# A minibinder on the helical face of a ferrichrome-binding protein

The target is a ferrichrome-binding protein from Marinomonas mediterranea, possibly a single domain of it.

Target sequence: MNISYSTSRLRVYELQEVDVASKVNRIGLSIVELLTPSVVQSLPPYFHGIDTSTKAESWLTKMLAESRLCVVESKNADDVVGFIFAYDDGSGDVNIGYLLGEQYWGIGLAGEMLSGFIEIASHVSSDNSSNGSDWNVLIGGVDNDNIASIKLLTKLGFRPRSSQGSEVASGVSYFALTL

Starting design: MTLKENLKEILEMIKESEKDPYYLGGPAVPLTEEDYDELYSLFSEFPDDKELSDEDLVKIIEAIRELMRKKRKEQ

Predicted structure:
Amino acid sequence: MNISYSTSRLRVYELQEVDVASKVNRIGLSIVELLTPSVVQSLPPYFHGIDTSTKAESWLTKMLAESRLCVVESKNADDVVGFIFAYDDGSGDVNIGYLLGEQYWGIGLAGEMLSGFIEIASHVSSDNSSNGSDWNVLIGGVDNDNIASIKLLTKLGFRPRSSQGSEVASGVSYFALTL
Amino acid sequence: MTLKENLKEILEMIKESEKDPYYLGGPAVPLTEEDYDELYSLFSEFPDDKELSDEDLVKIIEAIRELMRKKRKEQ
Repeated sequence: MNISYSTSRLRVYELQEVDVASKVNRIGLSIVELLTPSVVQSLPPYFHGIDTSTKAESWLTKMLAESRLCVVESKNADDVVGFIFAYDDGSGDVNIGYLLGEQYWGIGLAGEMLSGFIEIASHVSSDNSSNGSDWNVLIGGVDNDNIASIKLLTKLGFRPRSSQGSEVASGVSYFALTL
Repeated sequence: MTLKENLKEILEMIKESEKDPYYLGGPAVPLTEEDYDELYSLFSEFPDDKELSDEDLVKIIEAIRELMRKKRKEQ
């Protein structure tokens, strides 16, 4: 099942591999503009240094190979303003990540985007229908120093999850939302 | 950039990201050298100097997704 929804200001859709060839150039330019040091500083290292179109295409290819990648567009200008990543291994526990370009911070867009995502998430099932299960829990891993994301996830109903010792040592906290 | 250079770059990026304790992608067990050899062999019949096309990105994505799905089922 493909992820697709709209909010008052956003159109969000899952990028399908059949559409990559027609969209990769436009999305690649957006990746370079959006993945600035400020945006990626609280994201894993493989989000960093994506500053050329070639690196952006490689990054996009990797993200699509390993996750379900949603493109977040503004309705008004059809600009790409961010991404949501869903790491769906078929277990029903889905790790998510997200980003918005820093020019889109401070105007409530992250909350709007994630509220819409949560609303449709209870209707999503794994891509591989032979062994897929319905999505049951959303999990967000957040750097302990990313106070803005911690506050946002908490406001959206995510609650701290008991962590393994290695996660505590790594400086990341996990938050879960039962769908 | 050629198709084979891009494939190598993607697979090296995956291999390096598997060392990150925050890594969320792929199967629970890292890909083996045999898995990487399988991916390289799927593209071995293309010329080494074939320029990467946007359609080649789709082929690479599909190949990696298929391997990941297969590895998850084997676990």

This 75-residue minibinder sits mainly on two of its helices. Helix 1 runs along the target helix bearing S58, T61, K62 and E66. Helix 4 lies across the same helix and over the target's E17, V20, A21 and V24, while the short helix 2 reaches toward the target's Y87 and V172.

All structures here are models, and every binding outcome is a prediction drawn from a modelled interface, with nothing measured. Each mutant carries one substitution in the template, meaning the best design so far.

## Contacts from helices 4, 2 and 1

We begin with I64->M in helix 4, where the isoleucine rests against the target's A65. Following this substitution, the binder is predicted to bind less tightly. Methionine still reaches A65, but the binder's E9 loses its hydrogen bond to the target's S58. A flexible chain may cover the small alanine less well than a rigid, branched one.

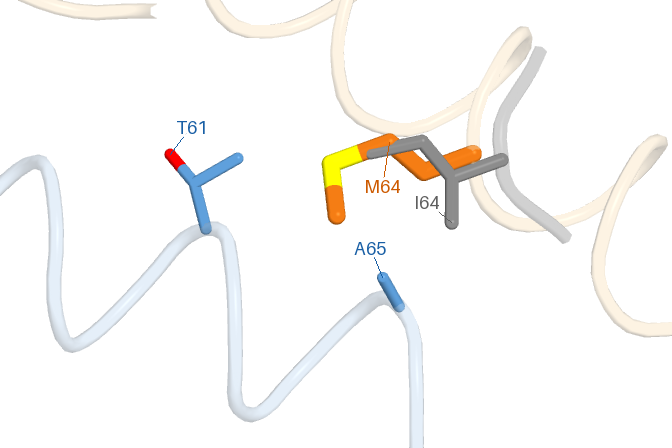
I64->M near the target's T61 and A65, with the old side chain gray, the new one orange and target residues blue. In every panel, a dashed line is a polar contact in that particular model; some don't hold up in repeat predictions, and the text doesn't count them.

Y22->I replaces a helix 2 tyrosine that lies against the target's S170 and V172 and hydrogen-bonds to the S170 backbone. Judged against the template, the mutant's modelled hold is looser. Isoleucine gives up those contacts and meets the target's Y174 instead. With no hydroxyl and less reach, it probably cannot replace the ring.

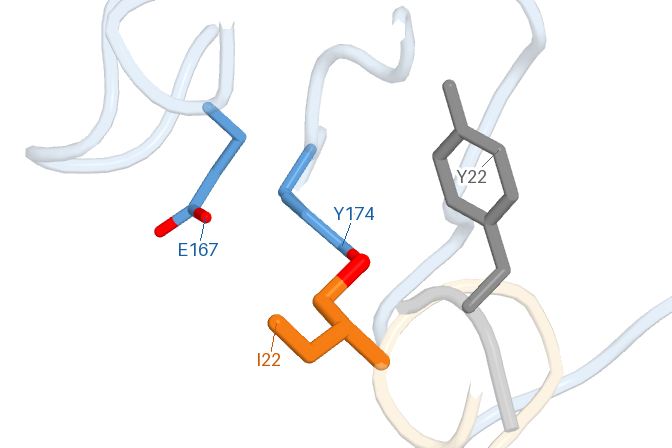
Y22->I with the target's E167 and Y174, the old binder superposed on the new pose.

I14->N falls in helix 1, where the isoleucine leans on the target's K62 and E66. Predicted affinity turns out lower. Asparagine only grazes those residues, and the binder's E9 again loses its bond to S58. Although lysine and glutamate end in charges, their stems are hydrocarbon, and likely suit a nonpolar neighbor.

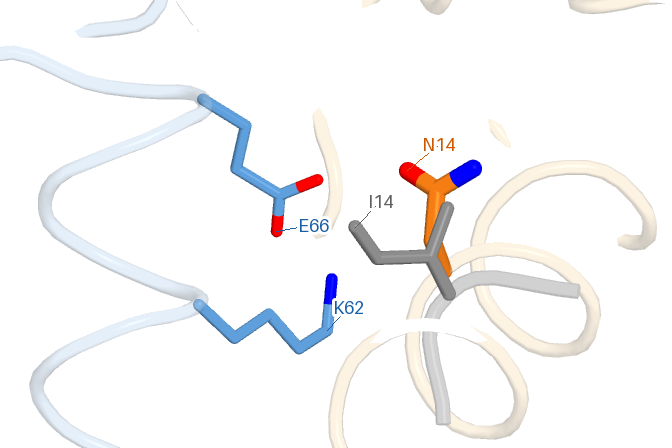
I14->N beside the target's K62 and E66.

R69->P changes a helix 4 arginine that just brushes the target's N128. This binder is expected to bind far less tightly, and it cannot be placed reliably on the target. So faint a contact hardly explains that. More likely proline, lacking an amide hydrogen, disrupts the helix that presents the binder's R65 and R72.

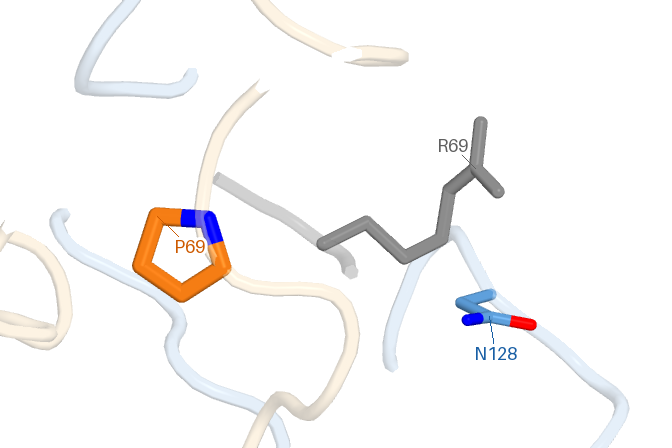
R69->P near the target's N128, the mutant superposed on the template's pose.

## Around the target's S58 and E17

N6->F, early in helix 1, replaces an asparagine hydrogen-bonded to the target's S58. The mutant's computed hold is firmer than the template's, so it becomes the new template. The ring spreads over the target's E57, S58 and T61, and the backbones of the binder's Y22 and G25 gain hydrogen bonds to the target's Y174 and N95. Burying this broader patch probably outweighs an exposed hydrogen bond that water can also supply.

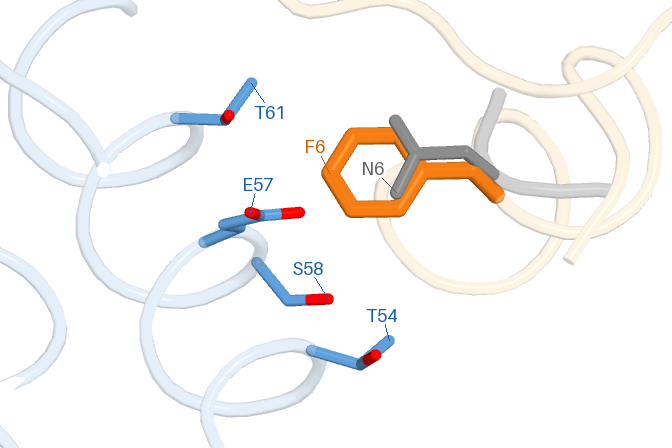
N6->F with the target's T54, E57, S58 and T61.

R65->V removes a helix 4 arginine that forms a salt bridge with the target's E17, hydrogen-bonds to the backbone of its L64 and S67, and touches its A65. Predicted affinity comes out much lower. Valine makes nonpolar contact with L64 and A65, but all the polar links are gone. The site appears to need arginine's reach, charge and hydrogen-bond donors.

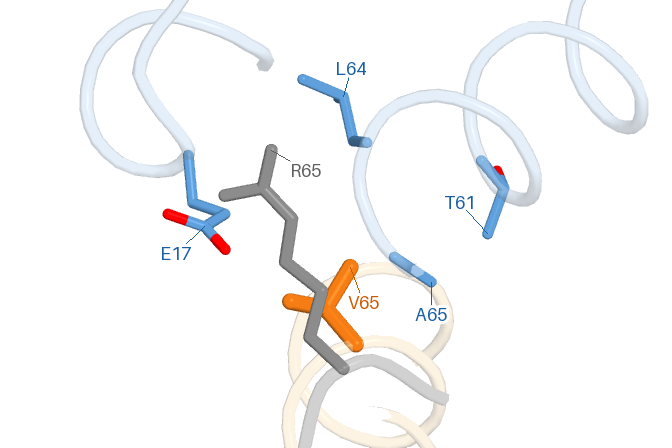
R65->V with the target's E17, T61, L64 and A65, the old binder superposed on the new pose.

## Loop and rim

D20->E lengthens a binder loop residue that starts out against the target's P45 but has no consistent contact in the present template. The binder is predicted to bind less tightly afterward. Glutamate finds no lasting partner either, and the bond from the binder's G25 to the target's N95 disappears. Direct contacts do not explain the result; aspartate may simply support the loop's shape better.

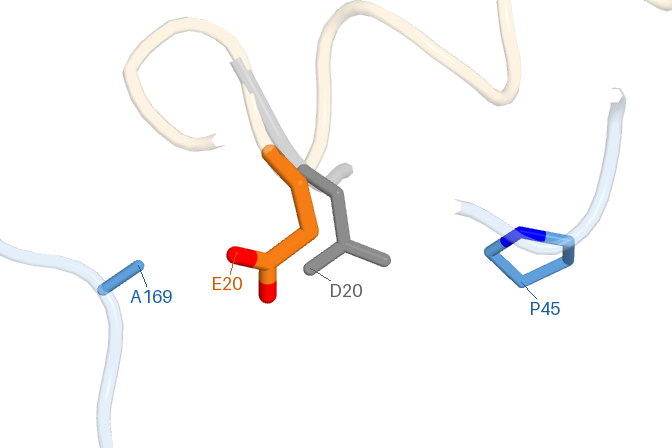
D20->E near the target's P45 and A169.

M68->R alters a helix 4 methionine lying against the target's E66. Against the template, the modelled hold is firmer, and R68 is carried forward alongside F6. Arginine keeps the contact and adds a salt bridge to E66, while the binder's P27 also comes to touch that glutamate. The charge pairing likely more than pays for the loss of the G25 hydrogen bond and the new proximity of the binder's acidic E18 to E66.

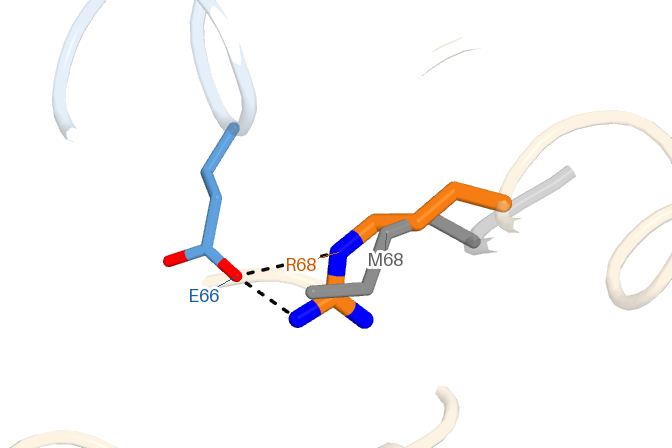
M68->R beside the target's E66.

## Along the target's K62 and V20

I14->Y returns to the isoleucine resting on the target's K62 and E66. Computed affinity is far lower, with no trustworthy binding pose, so there are no new contacts to read. The ring may be too bulky for the space. Together with the asparagine result, this suggests the position needs a nonpolar side chain of moderate size.

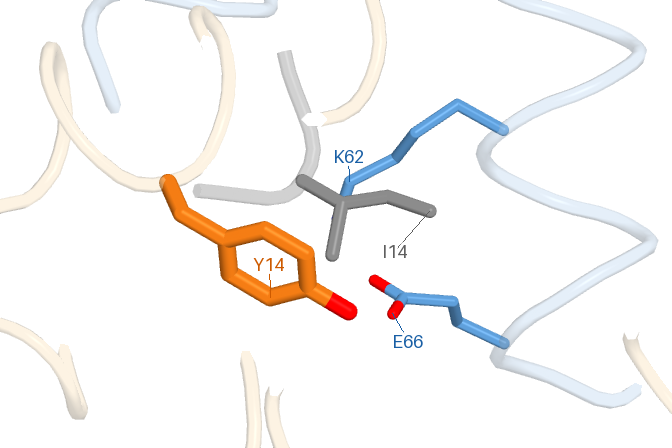
I14->Y by the target's K62 and E66, the mutant superposed on the template's pose.

M13->Q changes the neighboring methionine, which lies on the target's S58 and K62. We get a binder predicted to bind less tightly. Glutamine keeps those contacts, touches the target's W59 and hydrogen-bonds to the backbone of K55 and W59. However, the binder shifts, and its E9 and Y23 lose their bonds to the target's S58 and Y174. The new bonds may not repay the cost of stripping water from an amide and moving the binder.

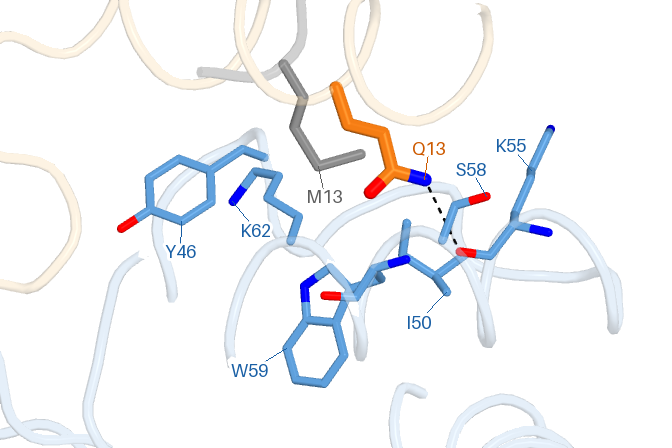
M13->Q among the target's Y46, I50, K55, S58, W59 and K62.

V58->R replaces a helix 4 valine seated on the target's V20. The mutant's predicted hold is much looser than the template's. Arginine touches the target's E17 without forming a salt bridge, and the binder's D54 and L57 come away from the target's V24 and V20. A long, charged chain seems to pry helix 4 off this hydrophobic patch.

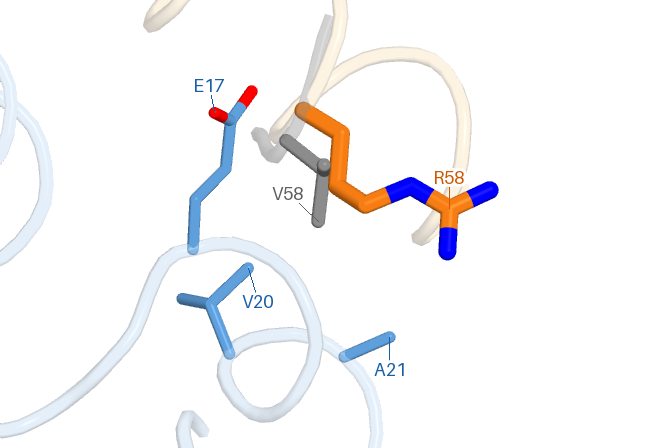
V58->R with the target's E17, V20 and A21.

## Either side of the target's T61

I10->V trims a helix 1 isoleucine that contacts the target's S58 and T61. Modelled affinity turns out higher, and V10 joins the template. Valine keeps the same partners, while the binder's M13 gains contact with the target's W59 and its I61 with the target's V20. Removing one carbon plausibly lets both helices settle more snugly.

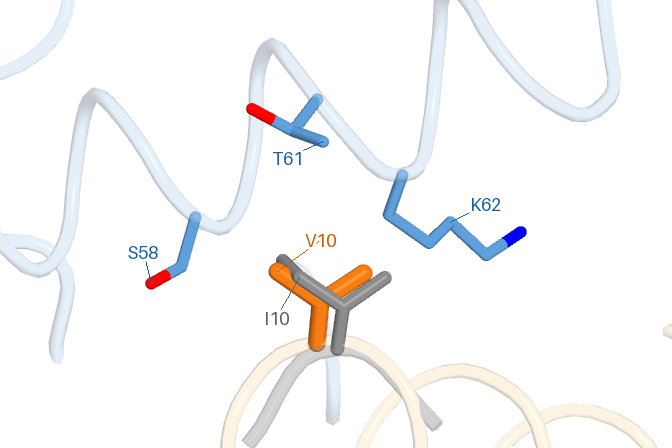
I10->V with the target's S58, T61 and K62.

D54->P lies near the start of helix 4, where the aspartate touches the target's A21 and V24 and sits close to its negatively charged E57. Following this substitution, the binder is expected to bind far less tightly. Proline still meets A21 and V24 and removes the like charge, but the binder's I61 leaves the target's V20 and its E9 loses the bond to S58. A constrained backbone may change how the helix lies.

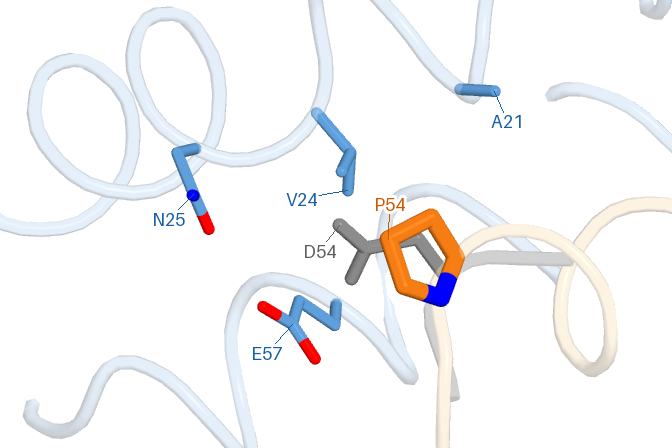
D54->P with the target's A21, V24, N25 and E57.

E62->Q neutralizes a helix 4 glutamate that touches the target's E17 despite their shared charge. The computed hold is much looser than the template's, and no dependable pose emerges. The interface contacts do not account for this. The glutamate might help position the binder's R65 a turn away, but that is conjecture.

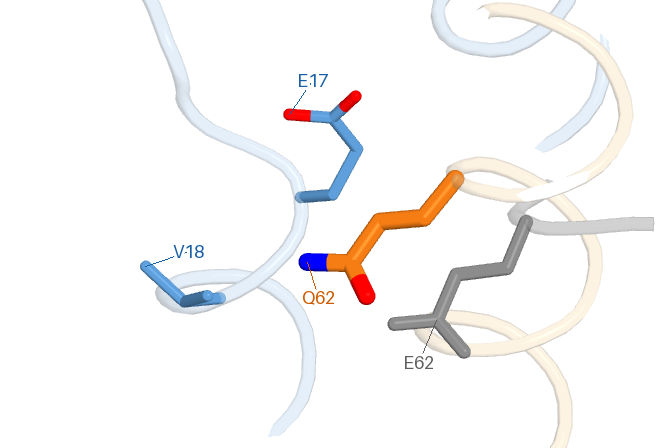
E62->Q near the target's E17 and V18.

E9->Q makes the same exchange in helix 1, at a glutamate that touches and hydrogen-bonds to the target's S58. Predicted affinity is essentially unchanged, and the template keeps E9. Glutamine preserves the S58 bond and adds one to the backbone of the target's T54. Charge therefore seems to matter little here.

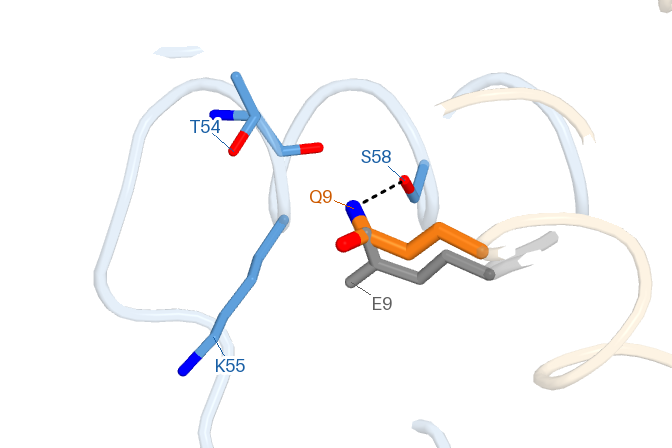
E9->Q with the target's T54, K55 and S58.

## The whole interface

The best design is N6->F + I10->V + M68->R. It is predicted to bind far more tightly than the starting design, with a confidently modelled interface.

Final design: MTLKEFLKEVLEMIKESEKDPYYLGGPAVPLTEEDYDELYSLFSEFPDDKELSDEDLVKIIEAIRELRRKKRKEQ

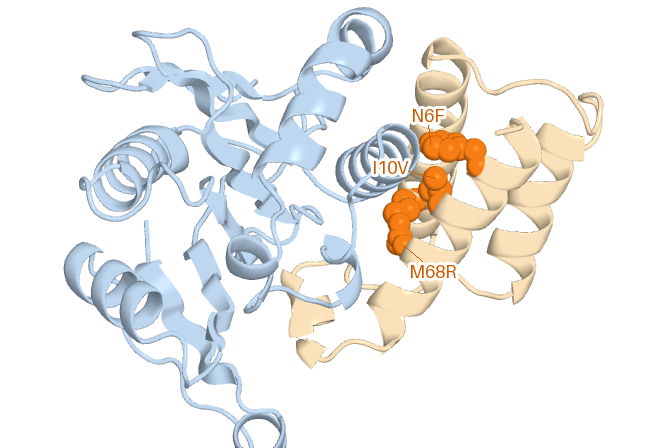
The final complex, with the target pale blue, the binder pale orange and the side chains that differ from the start as orange spheres.

The predictions favor a nonpolar stripe on helix 1, sized to the target helix beneath it. That means an aromatic ring at binder position 6 over the target's E57, S58 and T61, a small valine at 10, methionine at 13, and isoleucine at 14 against the target's K62 and E66. Position 9 accepts either an acid or an amide to bond with the target's S58. In helix 2, tyrosine is preferred to isoleucine at 22.

On helix 4, they favor branched hydrophobic residues at 58 and 64, facing the target's V20 and A65, and arginines at 65 and 68 to pair with the target's E17 and E66. The binder's L57 and I61 fill out the hydrophobic contact, though neither was varied.

The models argue against proline in helix 4, bulky side chains at 14 or 58, and polar ones at 13 or 14. They also favor keeping the binder's D20, D54 and E62, since an acid that looks idle, or sits beside a like charge, is not necessarily safe to replace.